The starting design was an antibody Fv set against a largely acidic, loop-rich face of aldoketomutase from a Poribacteria bacterium.

Target sequence: MAVFLHTRVRVSDLDNSINWYCDHLGFKVKSRSDKSPAGNQIVHLELPGNAHTLELTYSPDYDLQVQEDLMHFAIGVPDLVEFCDVLEKAGLEIWPDEWRKQFTTGGMKMAFITDPDGYEVELLERKDAAGDQLDVLKES

Starting design: VH: DVQLQESGPGLVKPSQSLSLTCTVTGYSITDEAEFNWIRQFPGNKLEWMGYINYRGRLSYNPSLKSRISITRDTSKNQFFLQLNSVTTEDTATYYCAIFKGHYDYWGQGTLVTVSA VL: DIVLTQSPTIMSVSPGEKVTLTCSASSSVYSNQFYWYQQKPGSSPKVWIYSASNLASGVPARFSGSGSGTSYSLTISSMEAEDAASYFCLQHFGRKYTFGGGTKLELK

Structure prediction before any mutation:
């Protein structure tokens, strides 16, 4: 049996990305390390109620380019419009245009934001938002 | 063959709304692509106005965002442009176009004149 | 937002001469999201070069494209009468498209 432990993304400015995820999406720093053999700096961010972590990796002299529409994370929030209104006031672009009227194929309200390096984050309305995958398994 | 045809009034009064229809044959507007409105001014300058994509997601030119609306009717295989509060500066030839990867298909264009 | 600048607005070239059209971006754009269009009077624009350097179907081999970052060019190795047209660059970034102002290429 396998367990999905974390997703790693490279970032161009580690502290900027830490602040972005923590300030806007409610992540907290779980661990930080700068002793990798290649000189990489690594931070694990956790979202309360979730076992899976987001690993941010900074690598010196890496030329980072993030391709649009390649991949995204999805984060559930209890009130999408209220959540995104706060993000807009903080200066973030919410997309697509007319996002307040956008729904997934399954009828969930949705919108996207883009992190400082170009990683796309999908925000999905989950009024009964569950944190842990254990809760999902019990409700299947 | 993929064909696009623009239709709508060729003359619109200032302060009113410009409304155009793009009728698509030979390609479903629910198949992967972006369904665009593009206009060309007197003097040849092109301006991308916006799109609705195959999933119904919108992207608008920021300069038009307060005045533009793009919608679609998948049952008729049509997508629509509405531009509100027009002025004589909105006089242009309006094209609809499908952008699919590095391929595109364009309509013939329709002249819309904004005049009192 | 990204601005594409094409200069000059009009270029006159004798048959057989090499032509280079340029397009400058206000900030770096991705070459695989960079296009050139050809438009003749009375017709809609046609994709001529995609992903900065790839010729669209039916484009004569005398055409080539190059560039990256903020600087892109379209080259015709030997000008022919049928090449007289307007040429526009186009870029795609952040789900937005931007056209350059165009260069009208005329046969001298």
């Amino acid at each position: 049996m396998a367990v999905f432990l974390h997703t790693r993304v490279r970032v161009s400015d580690l502290d900027n990305s830490i602040n972005w995820y923590c300030d806007h999406l409610g992540f907290k720093v779980k661990s930080r390390s700068d002793k990798s053999p290649a000189g990489n700096q690594i931070v694990h961010l956790e979202l309360p109620g979730n076992a899976h972590t987001l690993e941010l990796t900074y690598s010196p002299d890496y030329d980072l380019q993030v391709q649009e529409d390649l991949m995204h994370f999805a984060i559930g929030v209890p009130d999408l419009v209220e959540f995104c209104d706060v993000l807009e006031k903080a200066g973030l672009e919410i997309w697509p245009d007319e996002w307040r009227k956008q729904f997934t194929t399954g009828g969930m309200k949705m919108a996207f934001i883009t992190d400082p390096d170009g990683y796309e984050v999908e925000l999905l309305e989950r009024k009964d938002a569950a944190g842990d995958q254990l809760d999902v398994l019990k409700e299947s | 063959d993929v064909q696009l045809q623009e239709s709508g009034p060729g003359l619109v009064k200032p302060s009113q709304s410009l409304s155009l229809t793009c009728t698509v044959t030979g390609y479903s507007i629910t198949d992967e692509a972006e369904f665009n409105w593009i206009r060309q001014f007197p003097g040849n300058k092109l301006e991308w106005m916006g799109y609705i994509n195959y999933r119904g997601r919108l992207s608008y030119n920021p300069s038009l965002k307060s005045r533009i609306s793009i919608t679609r009717d998948t049952s008729k295989n049509q997508f629509f442009l509405q531009l509100n509060s027009v002025t004589t500066e909105d006089t242009a030839t309006y094209y609809c176009a499908i952008f699919k990867g590095h391929y595109d298909y364009w309509g013939q264009g329709t002249l819309v004149t904004v005049s009192a | 937002d990204i601005v594409l600048t094409q200069s000059p607005t009009i270029m006159s070239v004798s048959p057989g001469e090499k032509v280079t059209l340029t397009c400058s971006a206000s900030s770096s754009v991705y070459s695989n999201q960079f296009y050139w269009y050809q438009q003749k009077p009375g017709s809609s624009p046609k994709v001529w070069i995609y992903s900065a350097s790839n010729l669209a179907s039916g484009v004569p081999a005398r055409f080539s494209g190059s560039g990256s970052g903020t600087s892109y060019s379209l080259t015709i190795s030997s000008m022919e009468a049928e090449d007289a047209a307007s040429y526009f660059c186009l870029q795609h970034f952040g789900r937005k498209y931007t056209f350059g102002g165009g260069t009208k290429l005329e046969l001298k």

All structures and outcomes here were computed, and none was confirmed by experiment. HC and LC mark the binder's heavy and light chains, numbered sequentially rather than by an antibody scheme; unmarked residues belong to the target.

In CDR-H2, HC Leu58 and HC Tyr60 lay against Asp97 and Glu98. HC Lys65 and LC Lys96 formed salt bridges with Asp97, while LC Arg95 rested on Trp95 and paired with Glu120.

## Candidate 1

LC Tyr30→Phe and LC Phe93→Asp changed residues that only grazed the target, the former at Gln65 and Val66, the latter at Glu68. This binder was predicted to bind more weakly than the starting design. No reliable pose emerged to explain why.

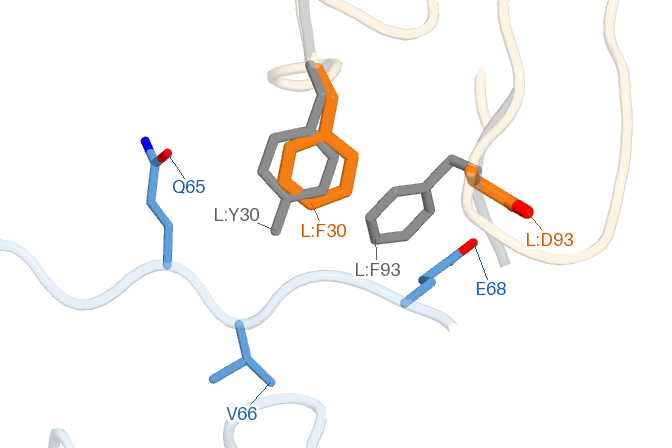
LC Tyr30→Phe and LC Phe93→Asp overlaid on the earlier pose near Gln65, Val66 and Glu68, with old side chains gray, new ones orange and target residues blue. In every panel, a dashed line is a polar contact in that particular model; some don't hold up in repeat predictions, and the text doesn't count them.

## Candidate 2

HC Arg57→Leu replaced a CDR-H2 arginine that lay against Pro96 and Met110 and hydrogen-bonded to the Phe103 backbone. Predicted affinity was much higher, and this became the working design. The leucine settled on Trp95 and Pro96, and the HC Leu58 backbone gained a hydrogen bond to Trp95. A compact hydrocarbon probably suited this nonpolar patch better than a long, charged side chain.

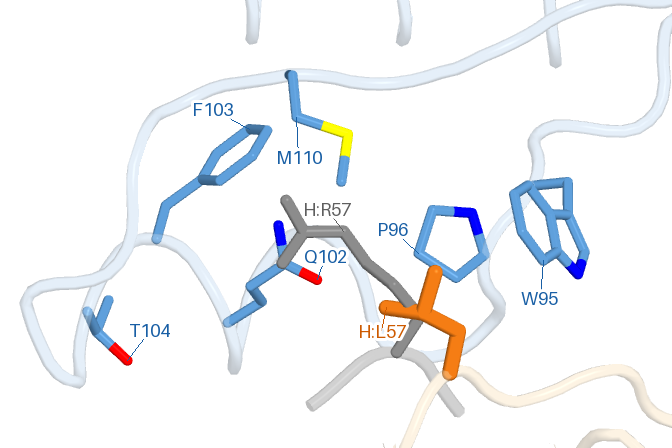
HC Arg57→Leu beside Trp95, Pro96, Phe103 and Met110.

## Candidate 3

HC Ser59→Lys came with LC Arg95→Asn. The serine skimmed Trp95 and Asp97; the arginine contacted Glu68 and Trp95 and paired with Asp69 and Glu120. The modelled result was a loss of binding. The lysine reached Glu93, while the asparagine kept Trp95 and hydrogen-bonded to Glu120. Losing the arginine's salt bridges may have outweighed the new pairing.

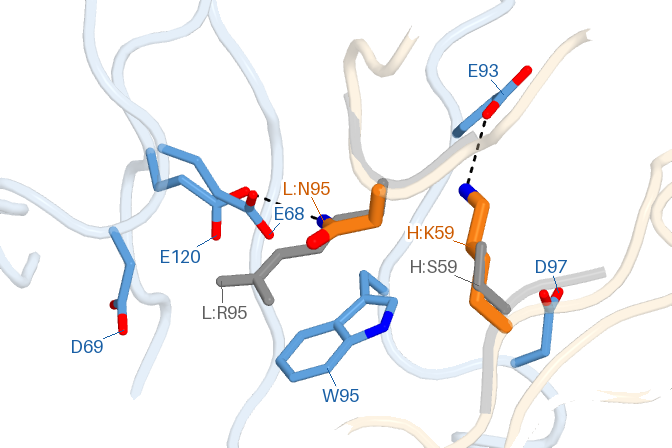
LC Arg95→Asn and HC Ser59→Lys among Asp69, Glu93, Trp95 and Glu120.

## Candidate 4

HC Leu57→Phe and LC His92→Lys altered the leucine on Trp95 and Pro96 and a CDR-L3 histidine hydrogen-bonded to Glu68. This binder was expected to bind far more weakly than the working design. The ring additionally reached Gln102 and Met110, and the lysine paired with Glu68, but LC Tyr30 left Leu64. Either replacement might have disturbed the fit despite its local gains.

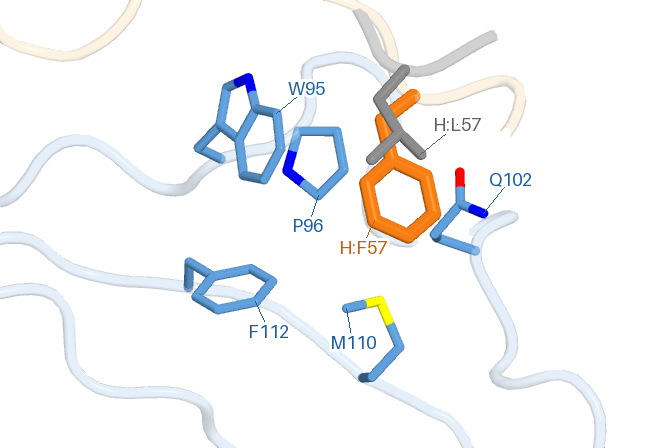
HC Leu57→Phe near Trp95, Pro96, Gln102 and Met110.

## Candidate 5

LC Tyr30→Asn accompanied LC Arg95→Thr. In the working design, this CDR-L1 tyrosine covered Leu64, Gln65, Val66 and Asp117, and the arginine bridged Asp69 and Glu120. Computed affinity was much lower. The pose shifted, with the asparagine only brushing Asp117 and the threonine contacting Glu93 and Trp95. The shorter side chains apparently gave up two anchors at once.

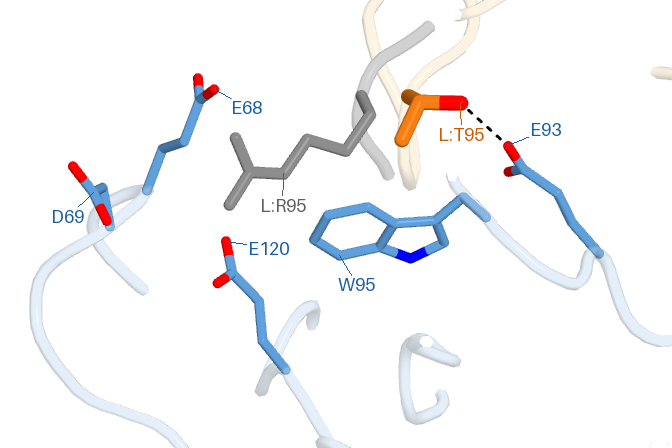
LC Arg95→Thr near Asp69, Glu93, Trp95 and Glu120.

## Candidate 6

HC Ser59→Leu and LC Phe93→Leu replaced the serine near Trp95 and a CDR-L3 ring that now rested on Thr114, Asp117 and Gly118. Together they brought a large predicted loss of binding. HC Leu59 met Trp95, but LC Leu93 merely grazed Glu68, suggesting that a branched side chain could not stand in for the flat ring.

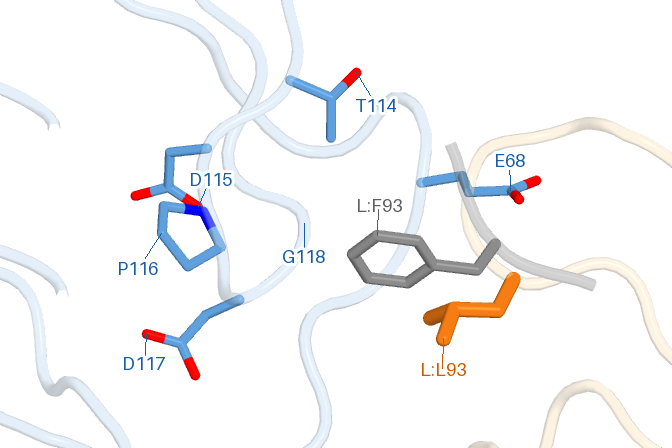
LC Phe93→Leu near Glu68, Thr114, Asp117 and Gly118.

## Candidate 7

HC Ser59→Leu alone changed the serine skimming Trp95 and Asp97. This binder was predicted to bind more weakly than the working design. The leucine again met Trp95, while LC Phe93 lost Thr114, so added bulk may have nudged the interface. The steeper decline in candidate 6 implied a further cost from LC Phe93→Leu.

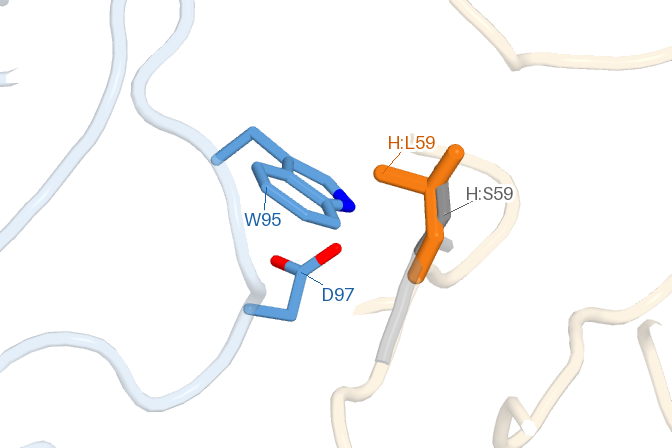
HC Ser59→Leu beside Trp95 and Asp97.

## Candidate 8

HC Ser59→Asn changed the same serine, and HC Tyr60→Ser removed a ring that lay along Asp97 and Glu98 and hydrogen-bonded to the latter. Modelled affinity was lower. The asparagine made little contact, and HC Ser60 bonded only to Asp97. Releasing Glu98 plausibly contributed.

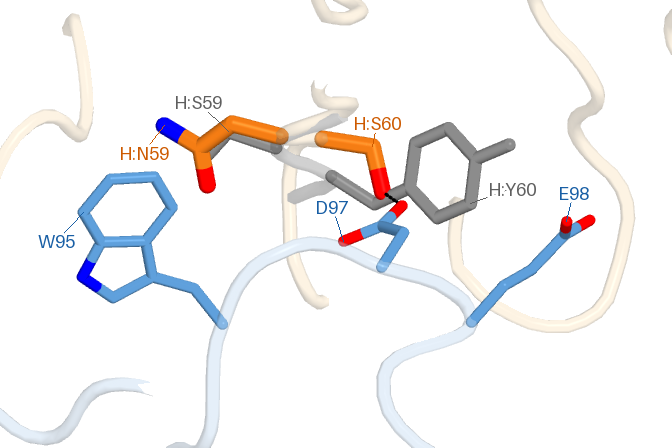
HC Tyr60→Ser and HC Ser59→Asn near Trp95, Asp97 and Glu98.

## Candidate 9

LC Arg95→Gly removed the side chain engaging Glu68, Asp69, Trp95 and Glu120. The computed result was a severe loss of binding. The complex could not be placed with confidence, but this lone mutation suggested that the arginine was a central anchor, although glycine's flexibility could also have mattered.

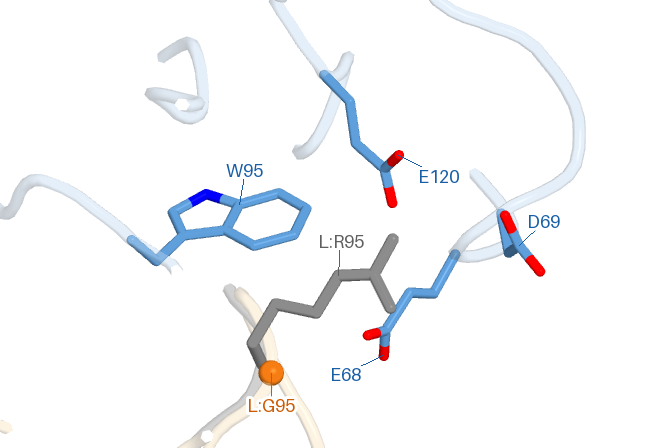
LC Arg95→Gly with Glu68, Asp69, Trp95 and Glu120.

## Candidate 10

LC Gly94→Pro changed a CDR-L3 residue in marginal contact with Glu68 and Thr114. This binder was expected to bind about as strongly as the working design, which was retained. Proline leaned on Thr114 as LC Phe93 withdrew from it, perhaps an even exchange.

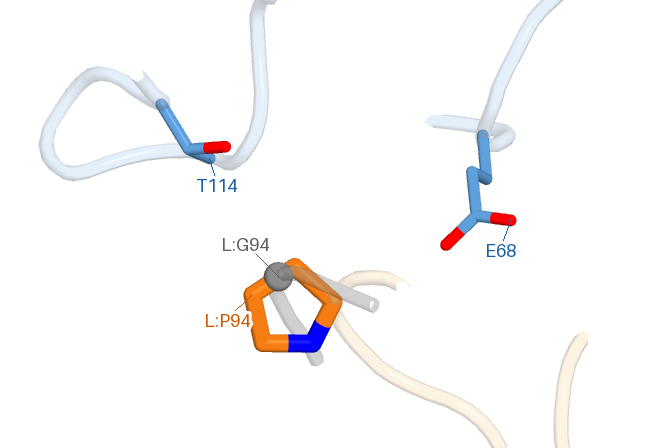
LC Gly94→Pro near Glu68 and Thr114.

## Candidate 11

HC Tyr60→Val and LC Tyr30→Glu replaced two tyrosines, the former on Asp97 and Glu98, the latter across Leu64 to Val66 and Asp117. Predicted affinity was far lower. The valine lost Glu98, and the glutamate lost Leu64 and Asp117. Reduced packing and extra negative charge near an acidic surface were both plausible causes.

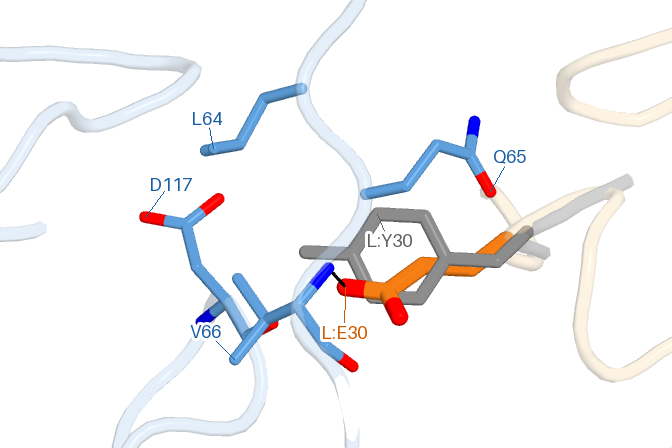
LC Tyr30→Glu beside Leu64, Gln65, Val66 and Asp117.

## Candidate 12

LC Phe93→Tyr added a hydroxyl to the ring lying on Thr114, Asp117 and Gly118. Modelled binding fell sharply. The tyrosine made only glancing contacts, and CDR-L1 lost part of its hold on Leu64, Gln65 and Asp117. The site seemingly could not accommodate the polar tip.

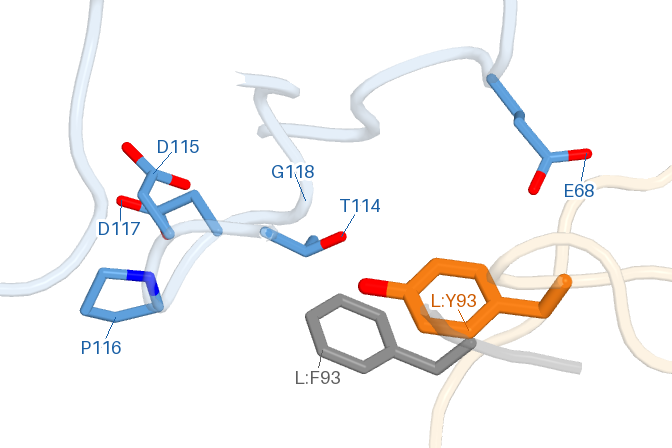
LC Phe93→Tyr near Glu68, Thr114, Asp117 and Gly118.

## Candidate 13

LC Ser31→Gly removed a serine hydrogen-bonded to Gln65, and LC Phe93→Asp replaced the ring on Thr114, Asp117 and Gly118. This binder was predicted to bind much more weakly than the working design. The pose moved, leaving the glycine without lasting contact and the aspartate just within reach of Glu68. A carboxylate was probably ill suited to these acidic neighbours, though neither mutation was isolated.

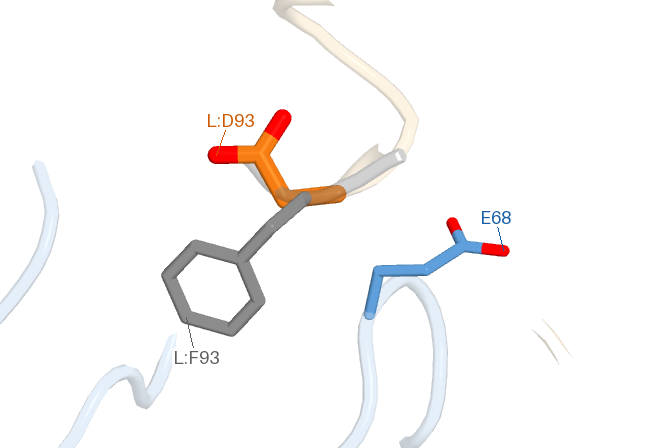
LC Phe93→Asp near Glu68, with the earlier binder overlaid on the new pose.

## Candidate 14

LC Asn32→Ser changed a CDR-L1 residue that touched Gln65 and bonded to it through the backbone. Computed affinity was similar, and the mutation was not kept. The serine bonded to Gln67 instead, apparently trading one polar partner for another.

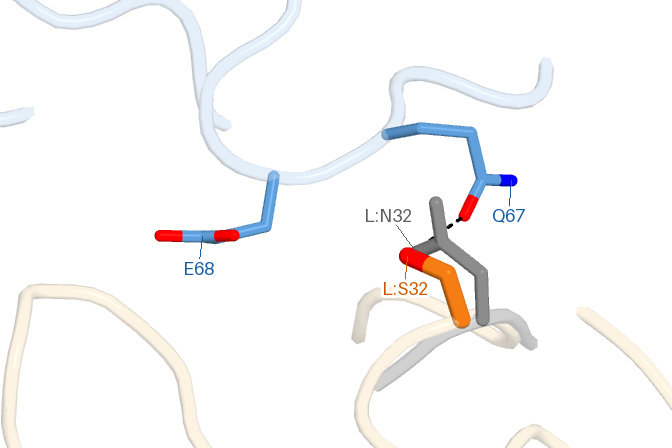
LC Asn32→Ser near Gln67 and Glu68, with the earlier binder overlaid on the new pose.

## Candidate 15

HC Glu34→Arg came with LC Gly94→Lys. The CDR-H1 glutamate sat near the like-charged Glu68, and the glycine scarcely met Glu68 and Thr114. The predicted result was an improvement in binding, and both mutations entered the working design. HC Arg34 formed a salt bridge with Glu68, while LC Lys94 bonded to Glu68 through its backbone and lay against Thr114. Turning repulsion into attraction was a likely reason, but the two contributions could not be separated.

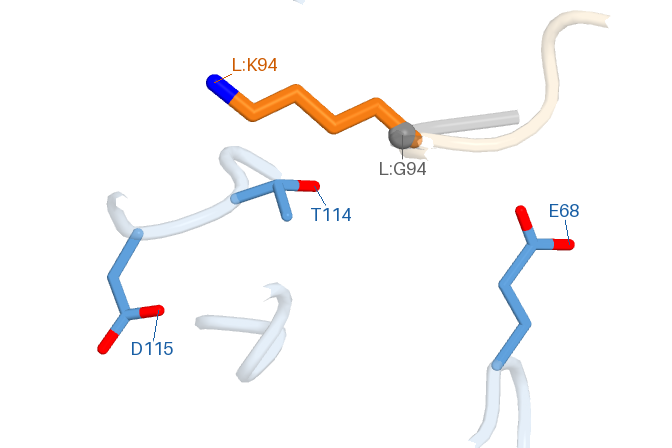
LC Gly94→Lys near Glu68, Thr114 and Asp115.

## Candidate 16

LC His92→Arg replaced the histidine hydrogen-bonded to Glu68. This binder was expected to bind more weakly than the updated working design. The arginine hardly engaged Glu68, which also lost hydrogen bonds with LC Gln33 and LC Lys94. The longer side chain probably disrupted this network despite its complementary charge.

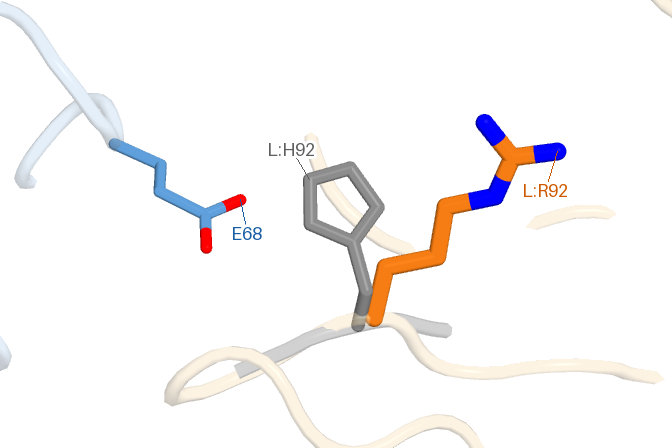
LC His92→Arg beside Glu68.

## What the predictions favored

The best design was candidate 15, carrying HC Arg57→Leu, HC Glu34→Arg and LC Gly94→Lys. It had a confidently modelled interface and was predicted to bind far better than the start.

Final design: VH: DVQLQESGPGLVKPSQSLSLTCTVTGYSITDEARFNWIRQFPGNKLEWMGYINYRGLLSYNPSLKSRISITRDTSKNQFFLQLNSVTTEDTATYYCAIFKGHYDYWGQGTLVTVSA VL: DIVLTQSPTIMSVSPGEKVTLTCSASSSVYSNQFYWYQQKPGSSPKVWIYSASNLASGVPARFSGSGSGTSYSLTISSMEAEDAASYFCLQHFKRKYTFGGGTKLELK

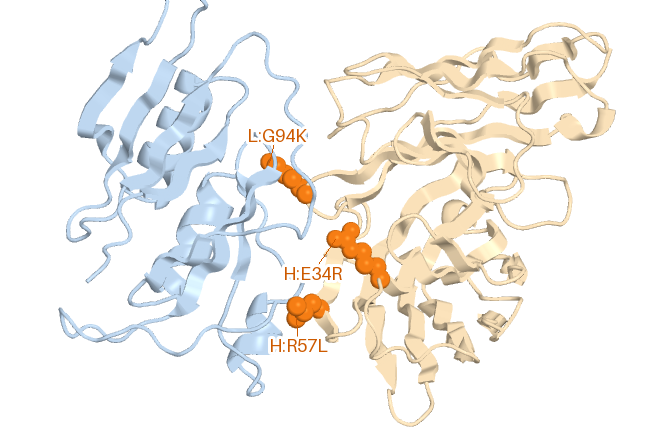
The final complex, with the target pale blue, the binder pale orange and side chains differing from the start shown as orange spheres.

The predictions favored well-placed positive charge against the acidic cluster: LC Arg95 at Asp69 and Glu120, and HC Arg34, tested only alongside LC Lys94, at Glu68. They preferred a compact nonpolar residue, HC Leu57, on Trp95 and Pro96. Aromatic rings carried much of the remaining interface, with LC Phe93 on Asp117 and Gly118 and, judging from paired mutations, LC Tyr30 across Leu64 to Val66 and HC Tyr60 on Asp97 and Glu98.

They disfavored shortening LC Arg95, enlarging HC Ser59, or replacing LC Phe93, even with tyrosine. LC positions 32 and 94 tolerated the changes tried. Long cations at LC position 92 appeared only in designs predicted to be weaker, suggesting that even on this acidic surface, positive charge helped only where it fitted.